The starting design is an 81-residue minibinder directed at the regulatory protein ArsR from Fluviicola.

Target sequence: MGTSKIYPYSNQTLQLAQIAKSLGHPARITIIKYLFENHKATNESFQRITTLSKSTISKHIKELVLANLVYSDYREFEGNYYLKPEAGLLIEMLIQEINQ

Starting binder sequence: SVNLLDIRVTYKGKKYTLLEISNLMKAAAANGDKKALRRLKRRLKKALRKNGVEPDPSVDWDKMTADEVMGQVYKAVKAAN

Structure prediction before any mutation:
């Protein structure tokens, strides 16, 4: 019994779980949707559409960057944020994993 | 229709998922191993064609990062479905 619920998962399942975790907040869903529609955005853009503070948005952006869904350009301080090129693939693979 | 989870890429006698190939390409790039990266990209294209997915012929994968290549994989699969 001690090994049943803590068995190692495949690297793919672990990676997809991290993607799912990064999307587990309404603000982060909103940010991702905005980027799919608009290609790029700033922290201010995200503040406007979520009505959250700059610091709260920065924390959400950090979560999405660590999950490899979002990146910033060379001018990180006040630059733009973009979807990673593979973000759509990663999200679709998560959906397909769940739907199997 | 084509399921992303069913695609397998043969590389050096072993079969890899799309995520595993993406990670191998990232590792090859981090090591400066341009030969391995080019070979991984070729194998990925071959796997797509084997699954009935034709990559966009106007796009030069040799000039792309691993992340950009995976974006092209997604676009090609979506276009096939």
């Amino acid at each position: 019994m001690g090994t049943s619920k803590i068995y190692p998962y495949s690297n793919q399942t672990l990676q997809l779980a991290q993607i799912a975790k990064s999307l587990g907040h309404p603000a982060r869903i909103t940010i991702i949707k905005y980027l799919f529609e608009n290609h790029k955005a700033t922290n201010e853009s995200f503040q406007r559409i979520t009505t959250l503070s700059k610091s709260t948005i920065s924390k959400h952006i950090k979560e999405l960057v660590l999950a490899n869904l979002v990146y910033s350009d060379y001018r990180e301080f006040e630059g733009n944020y973009y979807l990673k090129p593979e973000a759509g693939l990663l999200i679709e693979m998560l959906i397909q994993e769940i739907n199997q | 229709s084509v399921n992303l989870l069913d695609i397998r890429v043969t590389y050096k006698g072993k079969k890899y998922t799309l995520l595993e190939i993406s990670n191998l390409m990232k590792a090859a790039a981090a090591n400066g191993d341009k030969k391995a990266l080019r070979r991984l990209k070729r194998r990925l294209k071959k796997a797509l064609r084997k699954n009935g997915v034709e990559p966009d012929p106007s796009v030069d994968w040799d000039k792309m990062t691993a992340d950009e290549v995976m974006g092209q994989v997604y676009k090609a699969v979506k276009a096939a479905n």

All complexes described here are computed models, and the binding outcomes are predictions drawn from them, not measurements.

The binder's Leu4 and Leu5, in an N-terminal loop, lie along the target's C-terminal stretch from Leu89 to Gln100. Binder Thr17 hydrogen-bonds to target Gln12, while Leu18 and Leu19 of binder helix 1 meet target Met93. From binder helix 3, Asp67 faces the target's Lys84–Glu86 loop, and Met70 and Tyr74 rest against target Leu89. Each design below is made by editing the template, the best binder up to that point.

## Design 1: Asn3→Arg

Binder Asn3, in the N-terminal loop, only grazes target Gln96. With arginine the design ranks higher and becomes the template. Arg3 itself just brushes target Gln96 and Gln100, but other contacts shift: the binder's Leu5 backbone bonds to target Gln96 and its Val73 meets target Leu89, while its Leu4 and Leu5 lose some packing. The benefit may come from this resettling.

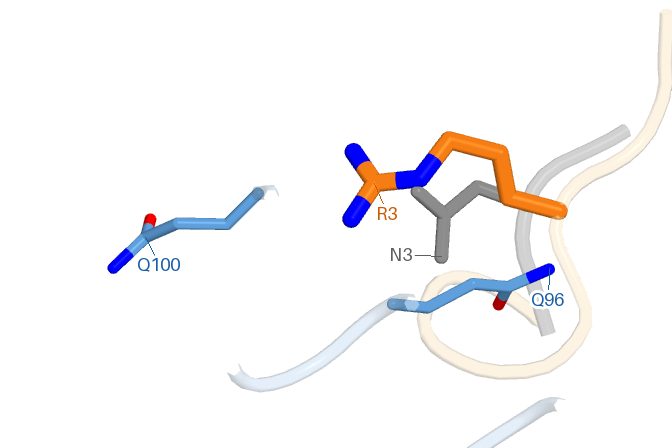
Asn3→Arg, with the old side chain in gray, the new one in orange, and target Gln96 and Gln100 in blue. In every panel, a dashed line is a polar contact in that particular model; the text goes by what most predictions agree on, which may be fewer bonds.

## Design 2: Thr17→His

Binder Thr17, in the loop before helix 1, lies against target Gln12 and hydrogen-bonds to it. The design scores below the template. Histidine keeps only a faint contact with Gln12, and binder Leu19 parts from target Gln15. The ring may fit this spot less readily than a small hydroxyl side chain.

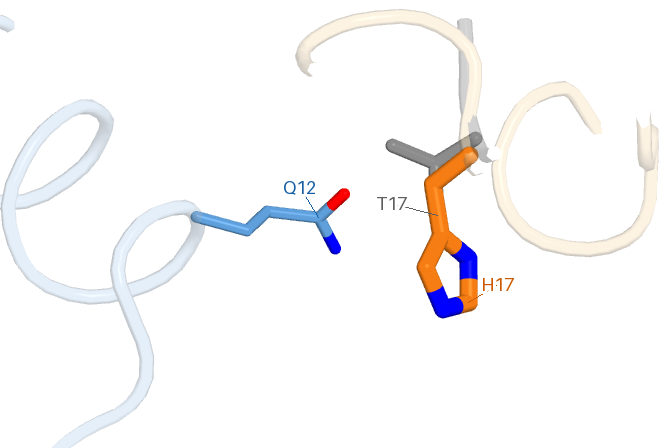
Thr17→His beside target Gln12.

## Design 3: Lys26→Arg

Lys26, on binder helix 1, forms a salt bridge with target Glu86. By the model, the arginine design is far less likely to bind. It cannot be placed reliably on the target, so no contacts explain the drop. Since the charge is preserved, the size or geometry of the charged group may matter.

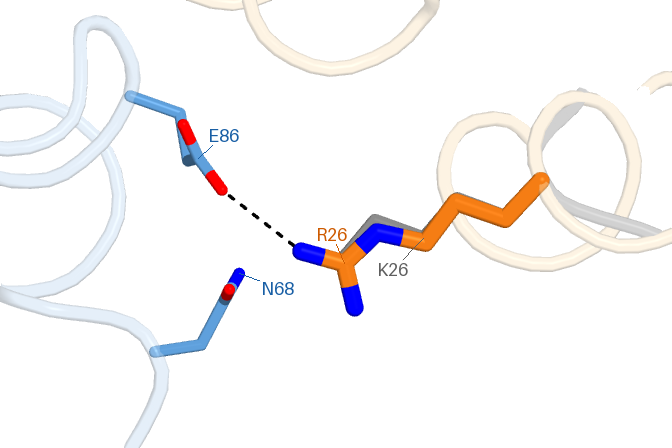
Lys26→Arg with target Asn68 and Glu86.

## Design 4: Thr17→Ser

This edit removes a methyl group from binder Thr17, which touches and hydrogen-bonds to target Gln12. The design ranks about level with the template, so threonine stays. Serine gives up the packing but holds the hydrogen bond, suggesting that the methyl contributes little.

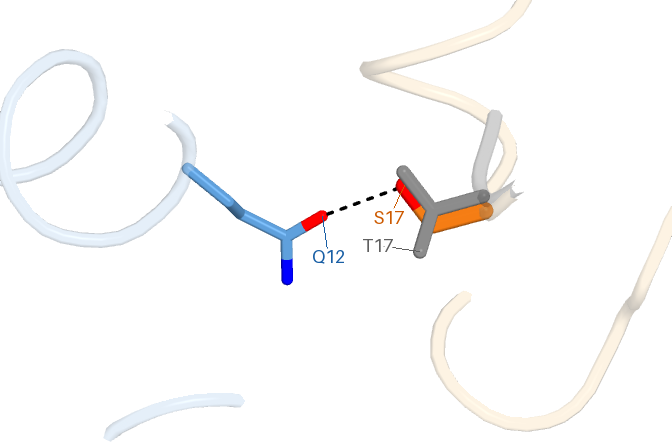
Thr17→Ser next to target Gln12.

## Design 5: Leu18→Trp

Leu18, on binder helix 1, sits against target Met93. Tryptophan puts the design far below the template. No dependable arrangement of the complex emerges, though a plausible cause is that the broad, rigid indole does not fit where leucine does.

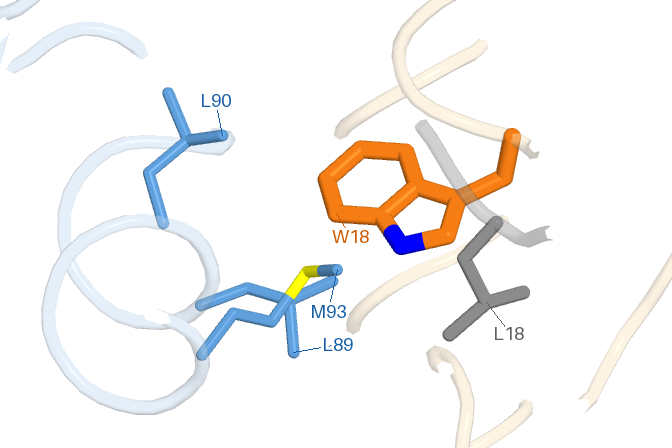
Leu18→Trp with target Leu89, Leu90 and Met93.

## Design 6: Leu4→Val

Binder loop residue Leu4 contacts target Leu89, Glu92 and Met93, and its backbone bonds to target Gln96. The ranking is essentially unchanged, and the template keeps leucine. The shorter valine no longer reaches Leu89 but retains the rest, while binder Arg3 settles against Gln96. A backbone bond needs no particular side chain, which may help explain the tolerance.

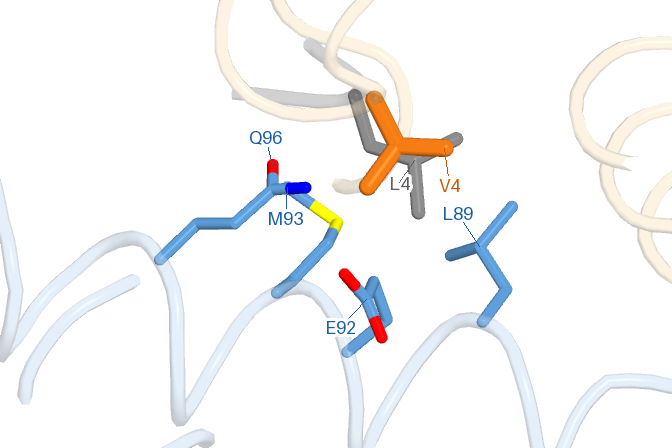
Leu4→Val among target Leu89, Glu92, Met93 and Gln96.

## Design 7: Gly71→Gln

Gly71, on binder helix 3, makes glancing contact with target Pro85 and Glu86. The edited design ranks far lower and is set aside. Its placement on the target is uncertain. Glycine's lack of a side chain may let the helix approach the target loop more closely than glutamine allows.

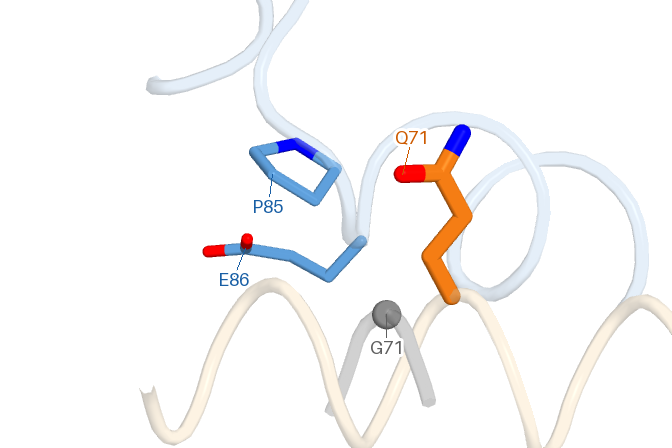
Gly71→Gln near target Pro85 and Glu86.

## Design 8: Tyr74→Ser

On binder helix 3, Tyr74 covers target Gly88, Leu89 and Glu92. With serine, the design scores far below the template. The model finds no trustworthy binding mode. A glycine leaves a shallow hollow on a helix that an aromatic ring can fill, and serine is probably too small to do so.

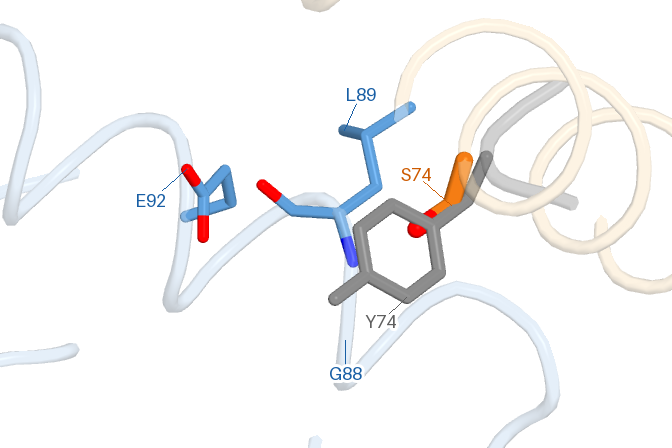
Tyr74→Ser opposite target Gly88, Leu89 and Glu92.

## Design 9: Leu19→Ala

Leu19, on binder helix 1, spans target Gln12, Gln15 and Leu16 on one helix and Met93 on another. The model rates the alanine design far less likely to bind, so leucine remains. There is no reliable complex to inspect, but shortening the side chain would be expected to leave a gap between these helices.

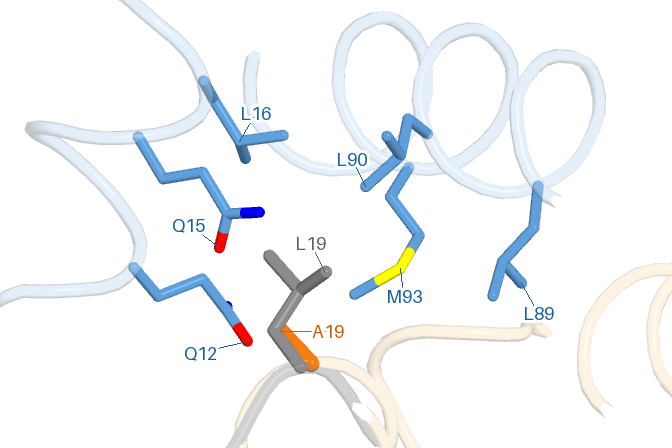
Leu19→Ala amid target Gln12, Gln15, Leu16, Leu89, Leu90 and Met93.

## Design 10: Leu5→Asn

In the template, binder loop residue Leu5 leans on target Gln96 and bonds to it through its own backbone. This design scores above the template and replaces it. Asn5 keeps those contacts, touches target Met93, and hydrogen-bonds to the Met93 backbone and to target Glu97. Binder Arg3 also closes onto Gln96. An amide can make bonds that leucine cannot, and probably anchors the loop to this polar end of the target helix.

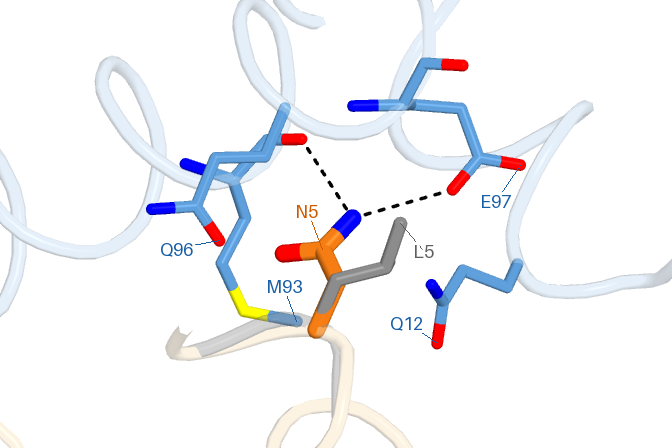
Leu5→Asn with target Gln12, Met93, Gln96 and Glu97.

## Design 11: Arg3→His

Binder Arg3 now rests on target Gln96 and hydrogen-bonds to the target backbone at Gln96 and Asn99. Histidine ranks lower and is not kept. It loses those bonds and merely skims Gln96, likely because it is too short to reach the carbonyl groups at the end of the helix.

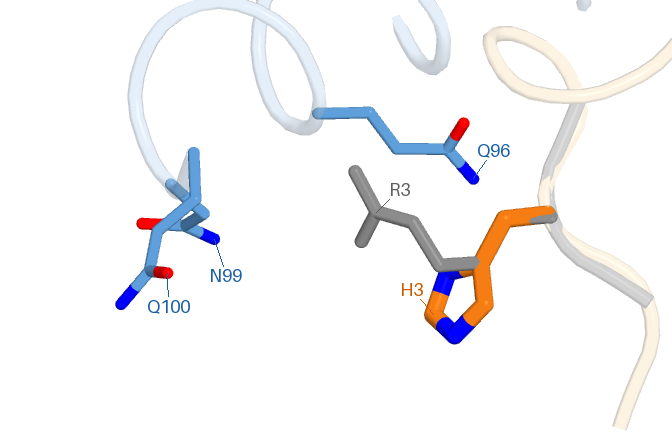
Arg3→His beside target Gln96, Asn99 and Gln100.

## Design 12: Arg3→Asn

This edit restores the starting residue in place of binder Arg3, which bonds to the backbone of target Gln96 and Asn99. The design falls far below the template. Asn3 touches Gln96 without making those bonds. Binder Asn5 loses its hold on Gln96, and binder Leu18 leaves target Met93. New contacts, including a bond from Asn5 to target Gln12, apparently do not compensate, so arginine may also help position its neighbours.

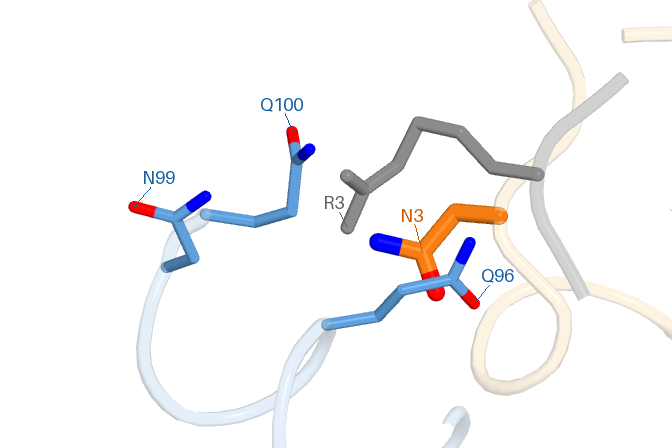
Arg3→Asn with target Gln96, Asn99 and Gln100.

## Design 13: Met64→Leu and Asp67→Ser

Met64, in a binder loop, has no persistent contact with the target. Asp67, on binder helix 3, forms a salt bridge with target Lys84 and touches target Pro85 and Glu86, the latter also negatively charged. Together the edits rank higher, and both enter the template. Leu64 likewise makes no lasting contact, while Ser67 stays against Pro85 and hydrogen-bonds to Glu86. Exchanging repulsion for a hydrogen bond may outweigh the lost salt bridge, but neither edit is tested alone.

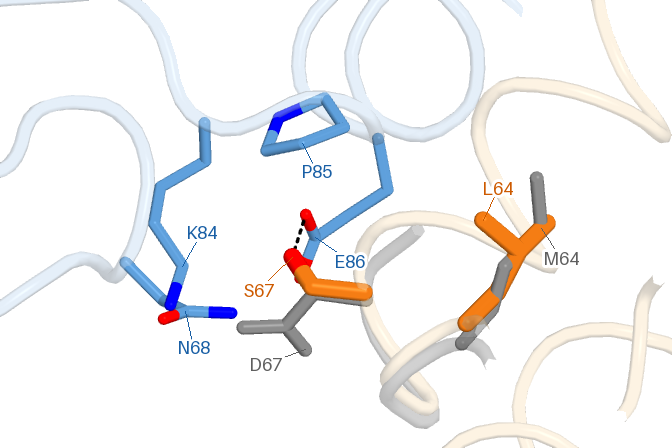
Met64→Leu and Asp67→Ser with target Asn68, Lys84, Pro85 and Glu86.

## Design 14: Thr17→His and Ser67→Ala

Both edits remove a binder hydroxyl: Thr17 bonds to target Gln12, and Ser67 bonds to target Glu86 while touching Pro85. The pair scores below the template, and neither is carried forward. Ala67 retains the Pro85 contact, joined by binder Glu68, but cannot bond to Glu86. His17 this time preserves the bond and packing with Gln12. The missing Glu86 bond may contribute, yet histidine alone lowers the ranking in design 2, so the cause cannot be assigned.

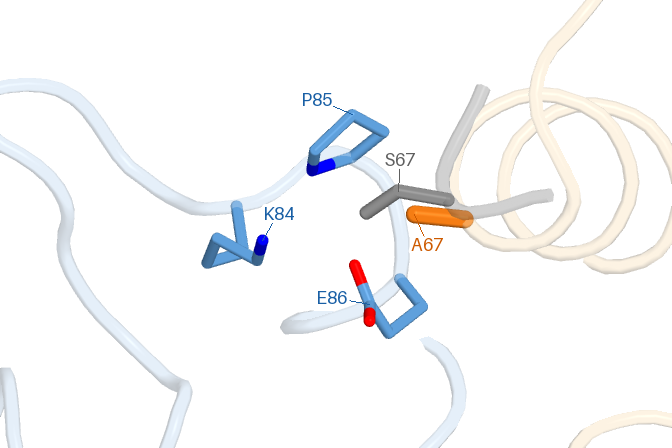
Ser67→Ala near target Lys84, Pro85 and Glu86.

## Design 15: Gly71→Trp

The largest side chain replaces binder Gly71, which lightly brushes target Pro85 and Glu86. This design is far less likely to bind than the template, by the model. Trp71 does lie against Pro85, so the contacts alone do not explain the result. Taken with the glutamine design, it suggests there is little room for bulk here.

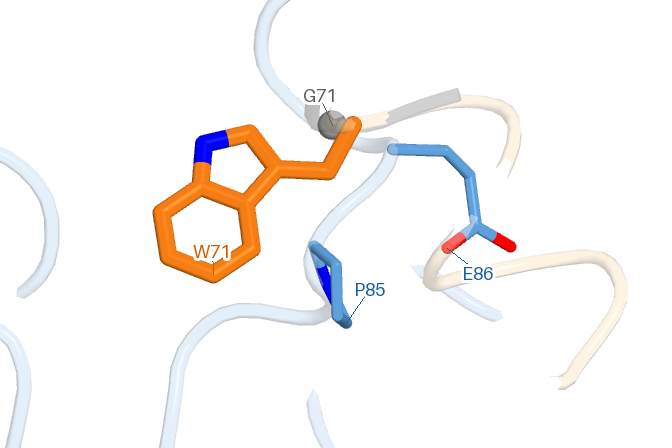
Gly71→Trp beside target Pro85 and Glu86.

## Design 16: Leu18→Tyr

Tyrosine replaces binder Leu18, which contacts target Met93 from helix 1. The design ranks far lower, leaving the template unchanged. Tyr18 still meets Met93, but binder Val73 loses touch with target Leu89. As with tryptophan, an aromatic ring may disturb how the binder's helices sit together on the target.

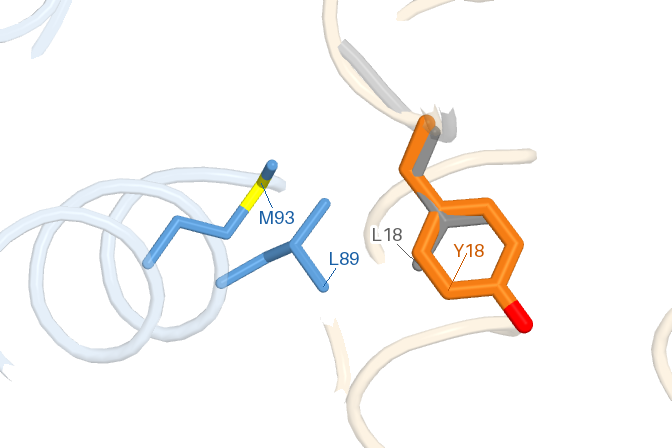
Leu18→Tyr with target Leu89 and Met93.

## Design 17: Arg3→Asn

Binder Arg3, bonded to the backbone of target Gln96 and Asn99, again becomes asparagine, now in a binder carrying Leu64 and Ser67. The result scores below the template. Asn3 touches Gln96 but lacks arginine's bonds, and binder Asn5 releases target Gln96 and Glu97 while bonding to target Gln12. The similar shift in design 12 supports the idea that binder positions 3 and 5 work together.

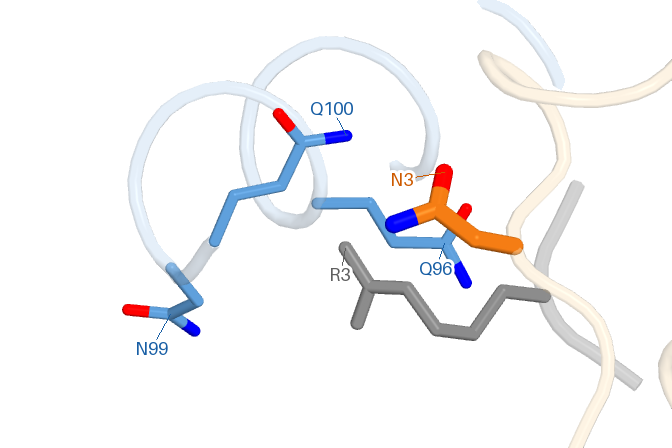
Arg3→Asn alongside target Gln96, Asn99 and Gln100.

## Design 18: Arg3→Pro

Proline takes the place of binder Arg3, which reaches the target backbone at Gln96 and Asn99. The model makes this design less likely to bind, and arginine stays. Pro3 cannot donate a hydrogen bond and scarcely meets Gln96. The backbone of binder Val2 now bonds to Gln96, binder Asn5 turns from Gln96 to target Gln12, and binder Tyr74 loses target Glu92. The rearranged loop seems not to make up for arginine's bonds.

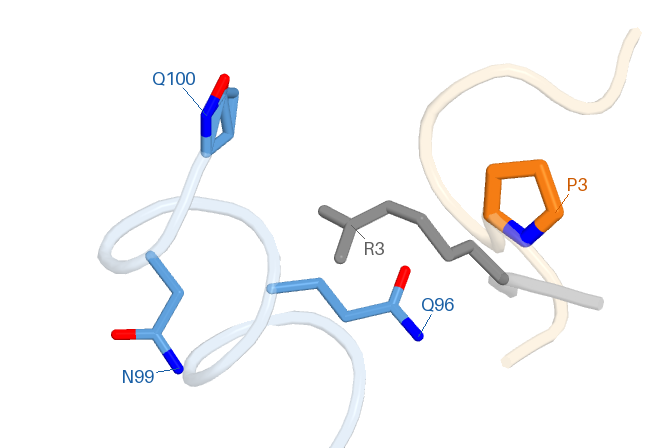
Arg3→Pro near target Gln96, Asn99 and Gln100.

## Design 19: Ser67→Asn

Ser67, on binder helix 3, touches target Pro85 and hydrogen-bonds to target Glu86. With asparagine the design ranks lower, so serine is retained. Asn67 still bonds to Glu86 but lies against it instead of Pro85, which binder Glu68 now contacts. The hydrogen bond appears insufficient by itself, and serine's compactness may suit this loop better.

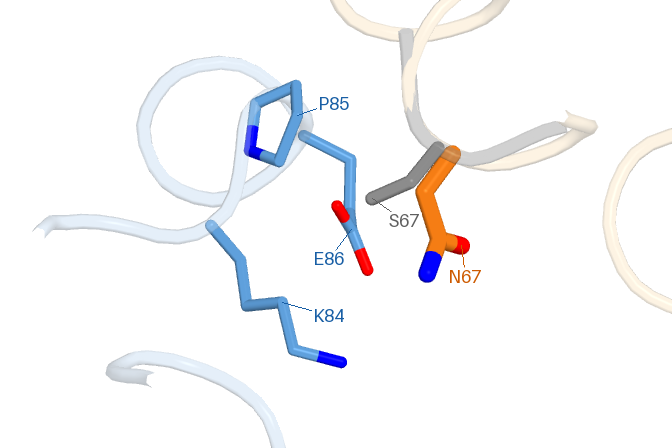
Ser67→Asn with target Lys84, Pro85 and Glu86.

## The final design and what the predictions favor

Design 13 is the best overall. It carries Asn3→Arg, Leu5→Asn, Met64→Leu and Asp67→Ser, ranks far above the starting design, and has a confidently predicted interface.

Final binder sequence: SVRLNDIRVTYKGKKYTLLEISNLMKAAAANGDKKALRRLKRRLKKALRKNGVEPDPSVDWDKLTASEVMGQVYKAVKAAN

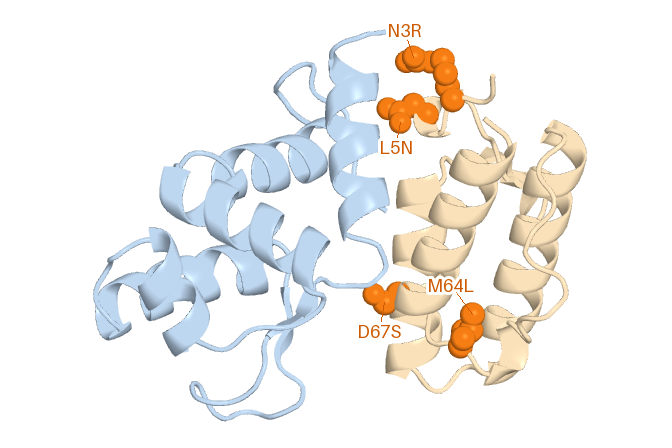
The final complex, with the target in pale blue, the binder in pale orange, and side chains that differ from the start as orange spheres.

The predictions favor a closely fitted hydrophobic centre over target Leu89 and Met93, supplied by binder Leu4, Leu18, Leu19, Met70, Val73 and Tyr74. Valine is tolerated at binder position 4, but alanine at 19, serine at 74 and large aromatics at 18 are strongly disfavored. So is added bulk at binder Gly71, next to the target's Pro85.

Around that centre, they favor polar side chains of suitable reach. Binder Arg3 and Asn5 hydrogen-bond to the target's C-terminal end, and every shorter residue tried at position 3 ranks lower. A small hydroxyl side chain, threonine or serine, suits binder position 17 opposite target Gln12. Near target Glu86, the preferred binder has lysine rather than arginine at 26 and serine at 67. The evidence at 67 comes partly from paired edits, but it points to a small, neutral hydrogen-bond donor there and away from a longer amide or a negative charge.